# Covering an apolar patch and an exposed strand on a cupin domain

The target is a cupin domain-containing protein from Actinomycetes; cupins are built around a small β-barrel. The site poses two chemical problems at once. One part is a strand whose backbone can still form hydrogen bonds, so a binder can extend the sheet. Beside it lies a patch of aromatic and aliphatic side chains that needs greasy cover, with charged residues and a histidine around it. The binder is a 75-residue miniprotein that brings a strand to the first part and a helix to the second.

All structures and outcomes here are computed, not measured: the effect of each edit is read from how a structure prediction model scores the interface.

Target sequence: MLADVEPPFIPEGASGMTVFVEWEPGHTGSPPHRHSGPCFGYVLEGAVRWELEGEPERVIKAGETFWEPGGEVIHYQNGNASSDVPAKYIVFMMCAPGQPMLTLVEEQELTERAHLRASRPTD

Starting binder sequence: LRKIRFVLDNGKGRIYMQDYKLPPGLSLSENFKMFFKEGIELYERVEELKKNGNEDNLIYVDDDDDDDDAPFYFV

Predicted structure:
């Protein structure tokens, strides 16, 4: 079942990019990154580990949807949740004009923002 | 036919990309319906192009070299 969500922001003059991703078993995913606008996805096969800043990590299974708002939100995890089967998923990205579709987040900023991760233990 | 770019991530992943012109003024619901259709079509088209050997529409982009512009552009 597809989710009915409203992203907080669609960039003015946005362009779209359709993406199909295939991860071999055990693939750990992309490094932590950001997108200039919202992304929407659907898992075709297997399962994807999924963690956004502010939300606990979860596993998204085949037949399920996901989305991320883009902007300042860091996407921490998108790897294959299985060591045995491939993961295949599609993503639609709405991208701000003149901006990269993905910006890697450097370790200094990851350290500075670590307190915003929902899965992180707090003293 | 619009060209499809792809990258290989350490030989353990493939990421295929296609630019799409967004119609102005679409609601989230309209974008989501269009997204699902477009994503399935991309998957199917990639499989067809690989089987038919029509590689003119598949443009390889190096994903692990920072001497050029090959950062990941993905989720």
């Amino acid at each position: 079942m597809l989710a009915d969500v409203e992203p907080p922001f669609i960039p003015e003059g946005a362009s779209g990019m359709t993406v199909f991703v295939e991860w071999e078993p055990g693939h750990t995913g992309s490094p932590p990154h950001r997108h200039s606008g919202p992304c929407f996805g659907y898992v075709l096969e297997g399962a994807v580990r999924w963690e956004l800043e502010g939300e606990p990590e979860r596993v998204i299974k085949a037949g399920e949807t996901f989305w991320e708002p883009g902007g300042e939100v860091i996407h921490y995890q998108n790897g294959n949740a299985s060591s045995d089967v491939p993961a295949k998923y599609i993503v639609f990205m709405m991208c701000a004009p003149g901006q990269p579709m993905l910006t890697l987040v450097e370790e200094q900023e990851l350290t500075e923002r670590a307190h915003l991760r929902a899965s992180r233990p707090t003293d | 036919l619009r060209k499809i770019r792809f990258v290989l991530d350490n030989g353990k992943g493939r990421i295929y990309m296609q630019d799409y012109k967004l119609p102005p003024g679409l609601s989230l619901s309209e974008n989501f319906k269009m997204f699902f259709k477009e994503g399935i079509e991309l998957y199917e088209r990639v499989e067809e192009l690989k089987k038919n050997g029509n590689e003119d529409n598949l443009i390889y982009v190096d994903d692990d070299d920072d001497d050029d512009d090959a950062p990941f552009y993905f989720v």

In the starting model, the binder's strand 2 (residues 12 to 20) pairs with the target strand running from Ser15 to Trp23. The binder's helix 1 lays Leu28, Phe32, Phe35, Phe36 and Ile40 over target residues including Phe40, Tyr42, Ile90 and Phe92. The C-terminal tail reaches toward the target's Met101.

## Strand 2 along the target's exposed strand

The first mutant carries D9E, G11V and Y20K, and it is predicted to bind worse than the starting design, which remains the running best. In that design, binder Asp9 hydrogen-bonds to target His27, Gly11 only grazes Glu24, and Tyr20 pairs through its backbone with Gly16 while packing on Gly16 and Phe92. The mutant's pose is too uncertain to read new contacts. Lysine's charge probably suits the neighborhood of Phe92 poorly, but the edits are not separated.

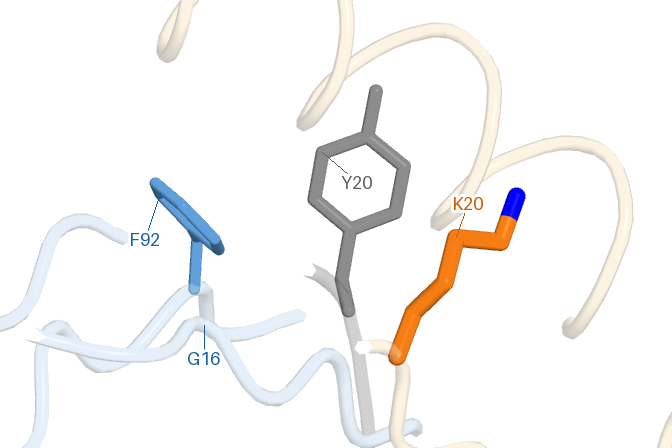
Close-up of Y20K, with the old side chain in gray, the new one in orange, and target residues Gly16 and Phe92 in blue. Only one of the repeated predictions is pictured each time, with dashes for its possible hydrogen bonds; a bond that most other predictions lack is treated as absent in the text.

Next come Q18H, G39M and F72L, together a poorer predicted binder, so the starting design stays in place. Binder Gln18 pairs through its backbone with target Thr18, Gly39 on the helix lies lightly against Thr18 and Ile90, and Phe72 in the tail has no lasting contact. The model gives no reliable placement for the replacements. Methionine may be too bulky where glycine sat so close to the target, though this mutant cannot single it out.

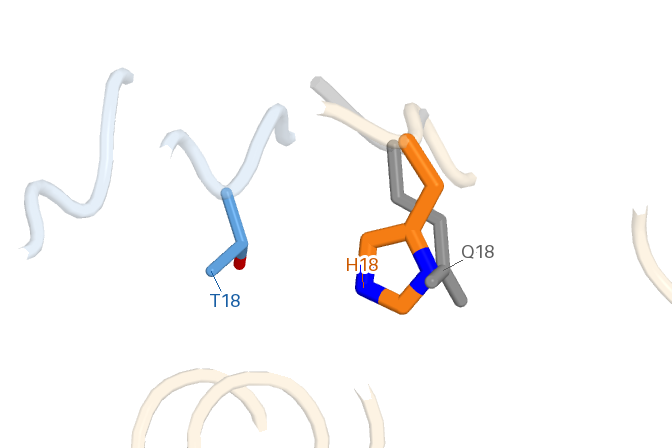
Close-up of Q18H beside target residue Thr18.

Q18E and E38R come as a pair, and by the score this mutant is level with the running best, which is kept. Binder residue 18 still pairs with the backbone of target Thr18, and residue 38 on the helix still makes only slight contact with that threonine. Thr18 has no charge, which may be why changing the charges around it matters so little.

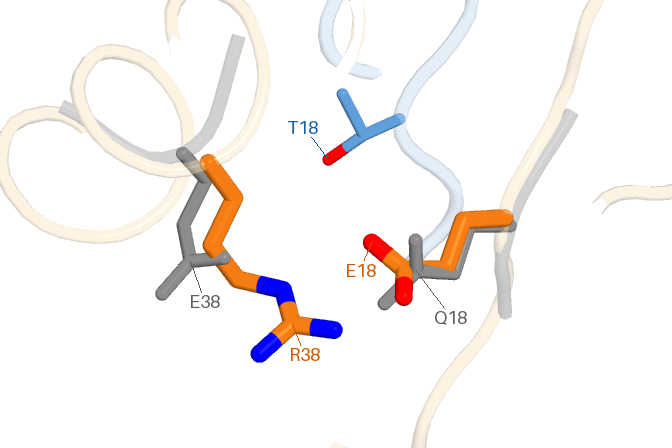
Close-up of Q18E and E38R near target residue Thr18.

P71Q is a single edit in the tail, and it is expected to make a weaker binder; the starting design carries on. Pro71 has no stable target contact to lose, and Gln71 cannot be placed with confidence, so the contacts do not explain the drop. Proline restricts the backbone, and losing that stiffness may loosen the tail.

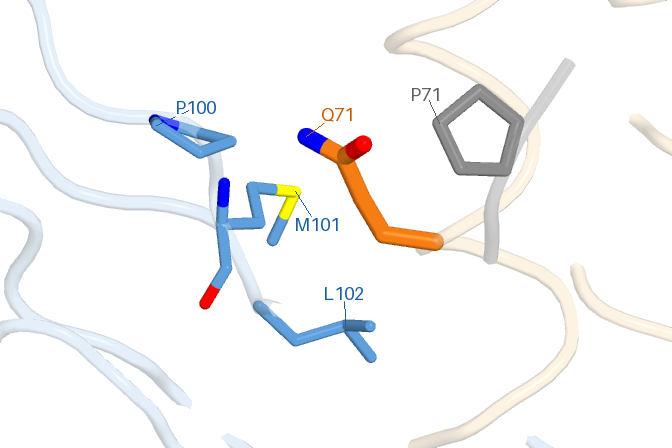
Close-up of P71Q, with target residues Pro100, Met101 and Leu102.

The mutant with Y16Q and F72L is inferior by the score, and by a wide margin, so it is set aside. Binder Tyr16 sits mid-strand, pairing through its backbone with target Phe20 and packing against that ring. Neither new side chain has a trustworthy position. Glutamine has no aromatic ring to offer Phe20, a likely part of the loss, although F72L could also contribute.

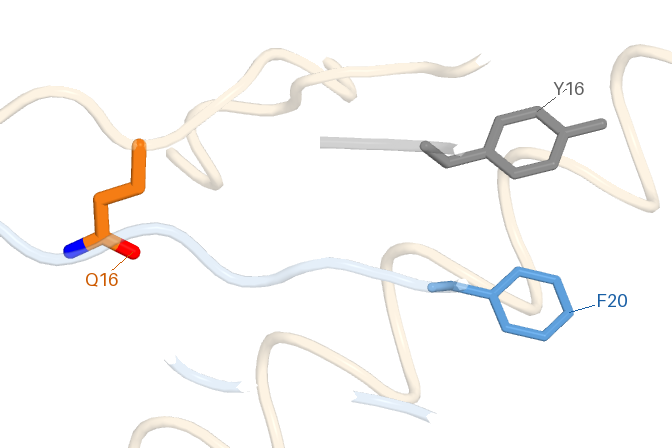
Close-up of Y16Q, laid onto the earlier design's pose, with target residue Phe20.

## The helix face and the middle of strand 2

R5K and F36W make a mutant that the score cannot tell from the running best, which is retained. Binder Arg5 only brushes target Met17, and Lys5 has no lasting contact. On the helix, Phe36 packs on Leu2 and Tyr42; Trp36 turns to Tyr42, Thr65 and Ile90, while binder Leu28 lets go of Pro7. The larger ring's new contacts may simply offset the lost ones.

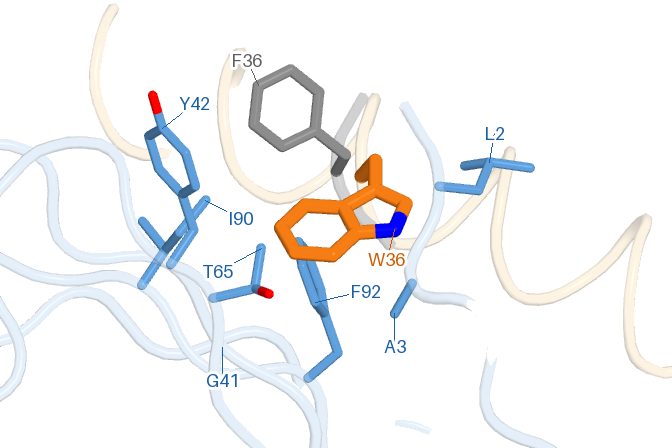
Close-up of F36W among target residues Leu2, Ala3, Gly41, Tyr42, Thr65, Ile90 and Phe92.

M17Y and Q18L sit side by side on strand 2, and their mutant is a better predicted binder; it becomes the running best. Binder Tyr17 packs on target Met17 and Val19, as the methionine did, and Leu18 keeps the backbone pairing with Thr18. Binder Asp9 also comes to rest against Trp23. Tyrosine's broad ring may cover Met17 and Val19 more fully, but either edit could be responsible.

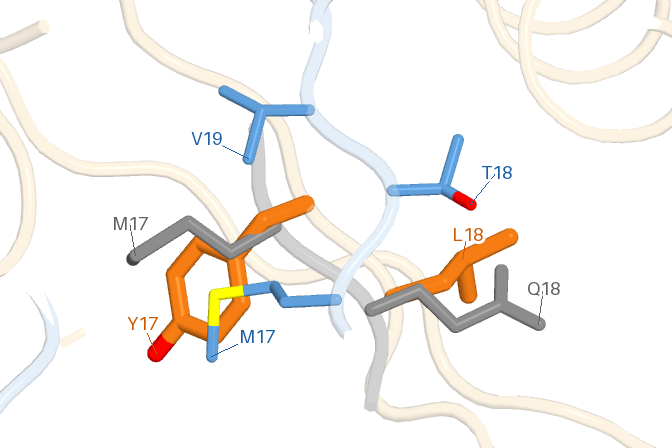
Close-up of M17Y and Q18L, with target residues Met17, Thr18 and Val19.

Y17M, which restores the original residue, is joined by F35W on the helix. This mutant is predicted to bind worse, and the running best is unchanged. Binder Met17 packs on target Met17 and Met101. Trp35 goes well beyond Phe35's contact with Phe92, spreading over Thr18, Phe40, Gly41, Ile90 and Val91, with its side chain hydrogen-bonded to the backbone of Val91. Yet binder Ile40 loses Ile90 and Asp9 loses Trp23. The bulk of tryptophan may crowd its neighbors, but the reversal at 17 clouds the reading.

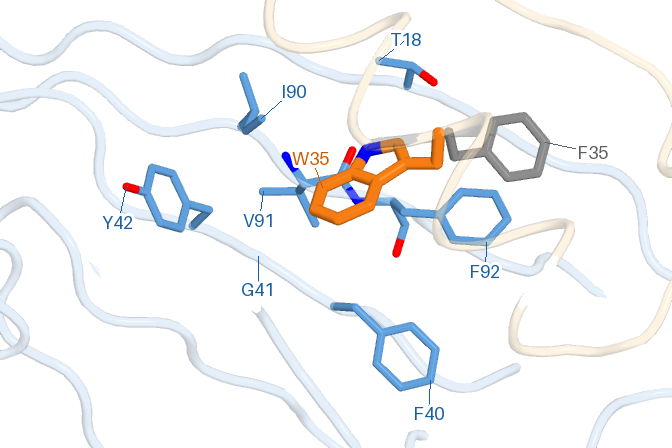
Close-up of F35W among target residues Thr18, Phe40, Gly41, Tyr42, Ile90, Val91 and Phe92.

L28F stands alone at the start of the helix. The mutant is superior by the score and becomes the running best. Binder Leu28 packs on target Pro7, Phe40 and Met94; Phe28 holds on to Phe40 and Met94 but no longer packs on Pro7. An aromatic ring probably offers those two greasy residues a larger surface. With no other edit present, the gain belongs to this one.

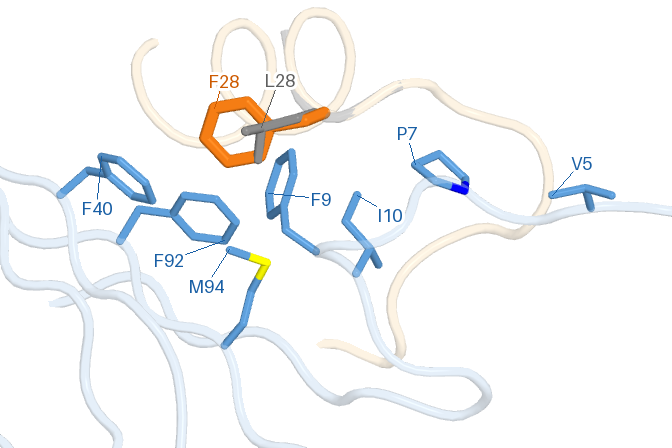
Close-up of L28F, with target residues Val5, Pro7, Phe9, Ile10, Phe40, Phe92 and Met94.

## The end of strand 2, the loop before it and the tail

Y20V and V75Q are combined in a mutant that is expected to be a stronger binder, and both edits are carried forward. Binder Val20 keeps the backbone pairing with Gly16 and the packing on Gly16 and Thr18 that Tyr20 had. At the chain's end, Val75 packs on Tyr89 and Val91, whereas Gln75 touches nothing steadily; binder Phe72 meanwhile settles on Met101. Perhaps a small apolar side chain is all that position 20 needs, but the shares of the two edits remain unknown.

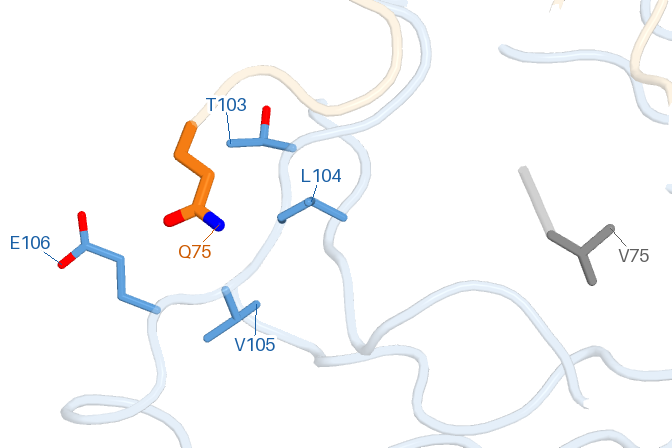
Close-up of V75Q, the old binder laid onto the new pose, with target residues Thr103, Leu104, Val105 and Glu106.

N10T and F32Y give a mutant that is predicted to bind far worse, so the running best stands. Binder Asn10 packs on His27 and its side chain hydrogen-bonds to the backbone of Gly29; Thr10 holds neither. Tyr32 still packs on Ala3 and Phe40 but leaves Leu2. Elsewhere, binder Val20 gains Met17, while Asp9 loses Trp23 and Tyr73 loses Leu104. The missing hydrogen bond is a plausible cause, as is a polar hydroxyl in a greasy pocket.

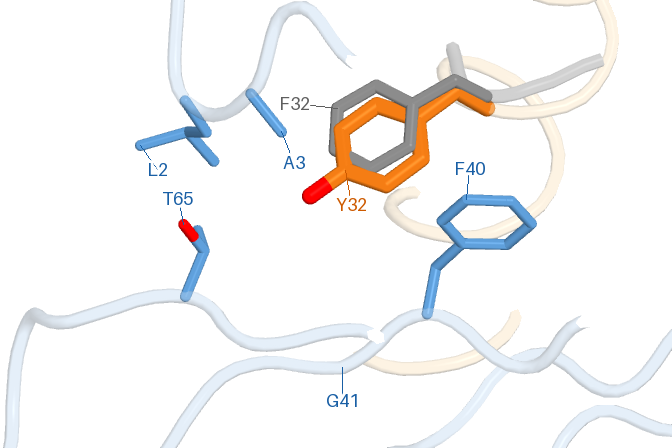
Close-up of F32Y, with target residues Leu2, Ala3, Phe40, Gly41 and Thr65.

L18V is tested alone, and the mutant is a poorer predicted binder; leucine stays. Binder Val18 keeps the backbone pairing with target Thr18 but no longer packs on it. Phe36 gains Leu2, whereas Val20 loses Thr18 and Tyr73 loses Leu104. Valine is shorter than leucine, and probably covers Thr18 less well.

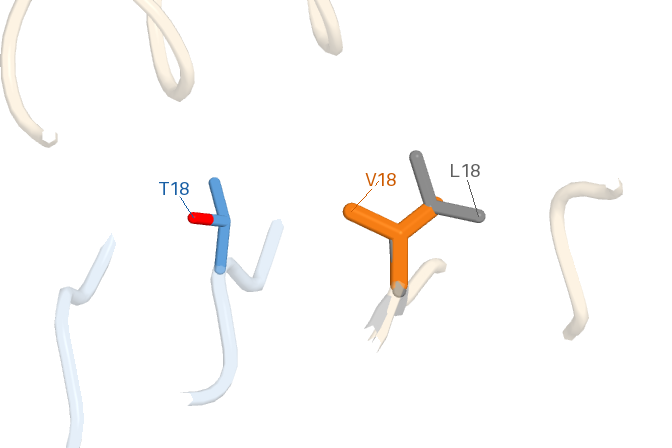
Close-up of L18V beside target residue Thr18.

## The aromatic core of the helix

F32A and L42F together make a much weaker binder by prediction, and neither is kept. Binder Phe32 packs on Leu2, Ala3 and Phe40, while Ala32 scarcely reaches Phe40. Phe42 covers Thr18, Val19 and Phe20 just as Leu42 does, and binder Phe36 loses Ile90. Alanine is likely too small to fill phenylalanine's place, though L42F has not been cleared of blame.

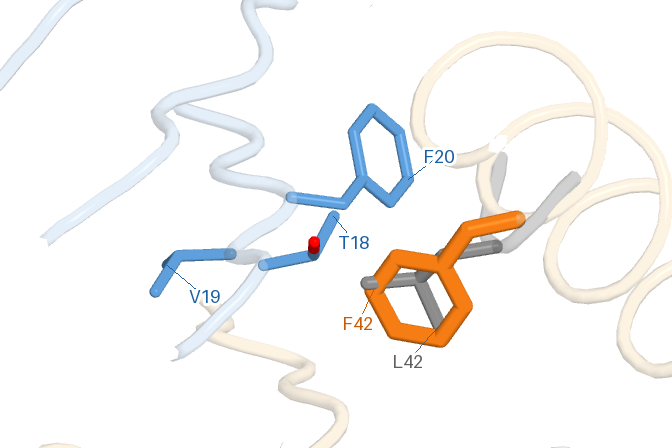
Close-up of L42F against target residues Thr18, Val19 and Phe20.

F35Y and Y43F shift a hydroxyl from one helix position to another, in effect, and the mutant is inferior by a large margin. The running best is untouched. Binder Phe35 packs on Phe92, and Tyr43 packs on Phe20 and Leu44; in the mutant, neither position can be read reliably. Tyrosine's polar group may sit badly against Phe92, but the loss of the one at 43 could matter as much.

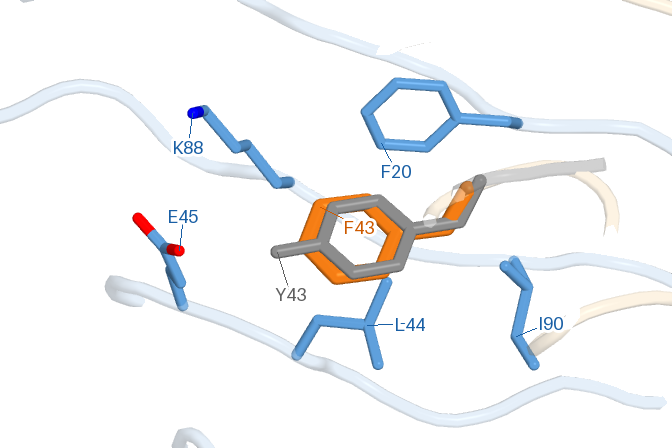
Close-up of Y43F, with target residues Phe20, Leu44, Glu45, Lys88 and Ile90.

## Tail, helix and strand in combination

L18Q, Y73L and F74Y form a mutant that is predicted to bind worse, leaving the running best as it is. Binder Gln18 pairs with Thr18 through the backbone but gives up leucine's packing. In the tail, Tyr73 packs on Pro31 and Leu104; Leu73 moves to Ser30 and Leu102, and Tyr74 takes over Pro31 and Leu104. Since the tail largely trades its contacts, the polar side chain at 18 may be the weak point, but that is not isolated.

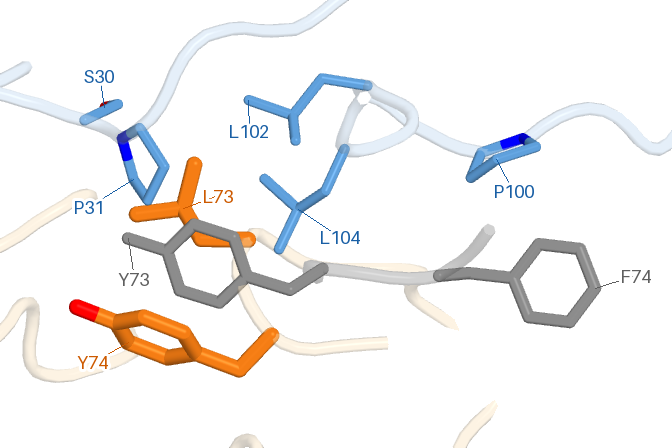
Close-up of Y73L and F74Y, with target residues Ser30, Pro31, Pro100, Leu102 and Leu104.

The mutant with F28Y and Y73W is expected to be a weaker binder, and Phe28 and Tyr73 remain. Phe28 packs on Val5, Pro7, Phe40 and Met94; Tyr28 keeps only Pro7. Trp73 leaves Pro31 and Leu104 for Met101 and Leu102, and binder Phe72 loses Met101. The added hydroxyl probably fits poorly among such apolar residues, though the tail edit may share the cost.

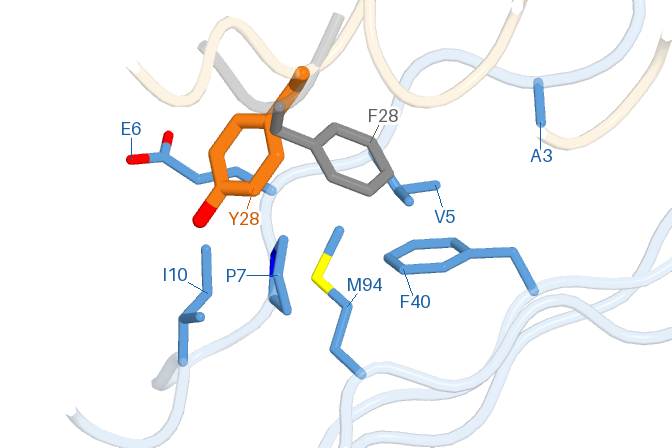
Close-up of F28Y among target residues Ala3, Val5, Glu6, Pro7, Ile10, Phe40 and Met94.

L18H and G39N yield a far poorer predicted binder, and the running best keeps Leu18 and Gly39. Leu18 packs on target Thr18 as well as pairing with it, and Gly39 lies close to Thr18 and Ile90. No dependable pose shows where the new side chains go. Both are more polar than what they replace, which may suit this spot badly, but the contacts cannot confirm it.

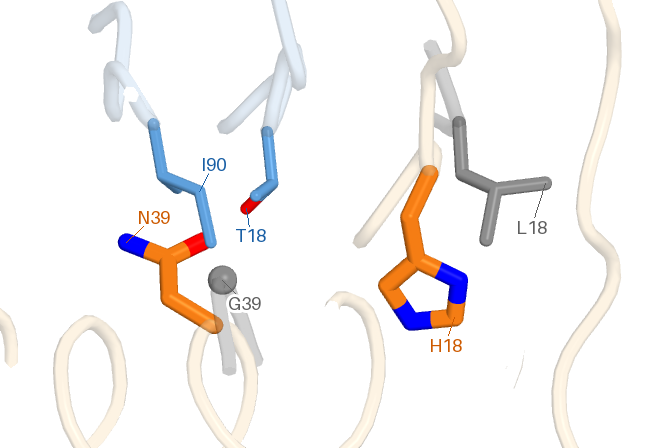
Close-up of L18H and G39N near target residues Thr18 and Ile90.

F32V and Y43F also come out much worse by the score, and the mutant is dropped. Phe32 covers Leu2, Ala3 and Phe40, and Tyr43 covers Phe20 and Leu44; the model places neither replacement with confidence. Valine is smaller and lacks a ring, so it probably leaves part of the greasy surface open. Y43F may add to the loss.

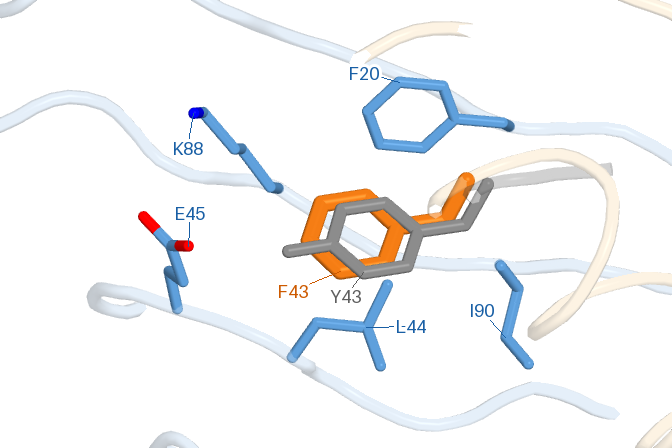
Close-up of Y43F, with target residues Phe20, Leu44, Glu45, Lys88 and Ile90.

## The start of strand 2

K3P, K12G and G13T change the binder's N-terminal region, and the mutant is superior by the score, so it replaces the running best. Residue 3 has no steady contact before or after. Lys12 pairs through its backbone with Glu24 and packs on Glu24 and His27; Gly12 does neither. Thr13, where glycine made only light contact, packs on Trp23 and hydrogen-bonds to His27.

Elsewhere, binder Val20 gains Met17, but Arg14 loses its backbone pairing with Glu22, Asp9 loses Trp23, Phe32 loses Ala3, and Glu47 lies near the like-charged Glu45. Threonine's new contacts may outweigh these losses, but the contacts alone do not settle it.

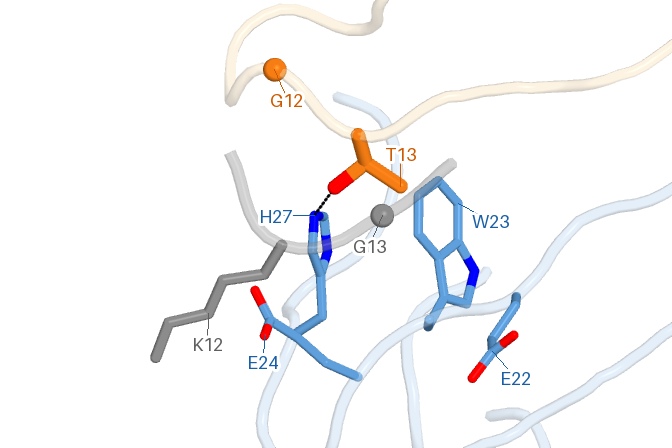
Close-up of K12G and G13T, with target residues Glu22, Trp23, Glu24 and His27.

## The assembled interface

This last mutant is the overall best, and it is predicted to bind far better than the starting design. It carries K3P, K12G, G13T, M17Y, Q18L, Y20V, L28F and V75Q.

Final binder sequence: LRPIRFVLDNGGTRIYYLDVKLPPGLSFSENFKMFFKEGIELYERVEELKKNGNEDNLIYVDDDDDDDDAPFYFQ

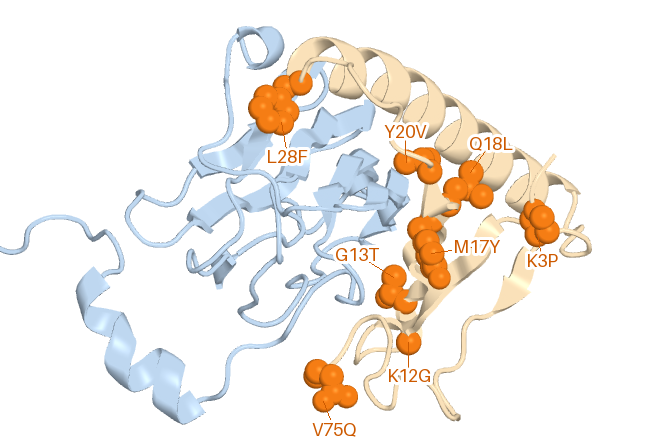
The whole final complex, with the target in pale blue, the binder in pale orange, and the side chains that differ from the start as orange spheres.

## What this target wants from a binder

The predictions favor a strand that pairs with the target's Gly16, Thr18 and Phe20 while its side chains cover the neighboring surface. At position 18, leucine is the best supported choice: valine alone is predicted to be worse, and mutants with glutamine or histidine there also fall behind, though in company with other edits. Tyrosine at 17 and valine at 20 appear in improved mutants, each alongside another edit. Tyr16 is best left aromatic against Phe20, with the caution that its only replacement was not tested alone.

On the helix, the apolar patch calls for large, greasy side chains. Phenylalanine at 28 has the clearest support, since it improves the prediction by itself over leucine. Phenylalanine at 32 and 35 is also favored: smaller or more polar replacements at 32, and tyrosine or tryptophan at 35, all occur in weaker predicted mutants. Tyr43 and Gly39 look worth keeping, but no edit at either was isolated.

Around His27, polar residues suit the site. In the final model, binder Asp9 and Thr13 hydrogen-bond to it, and Asn10 is best retained. Near the target's charged residues, Lys50 forms a salt bridge with Glu22 and Glu47 does so with Lys88, although Glu47 also lies close to Glu22 and Glu45. In the tail, Pro71 merits keeping even without a steady contact, and Tyr73 is the safer choice on present evidence.

What to avoid, on these predictions, is polarity or lost bulk against the greasy patch, and the assumption that more contacts mean a better binder: the tryptophan at 35 gains many, yet its mutant is still predicted to be worse.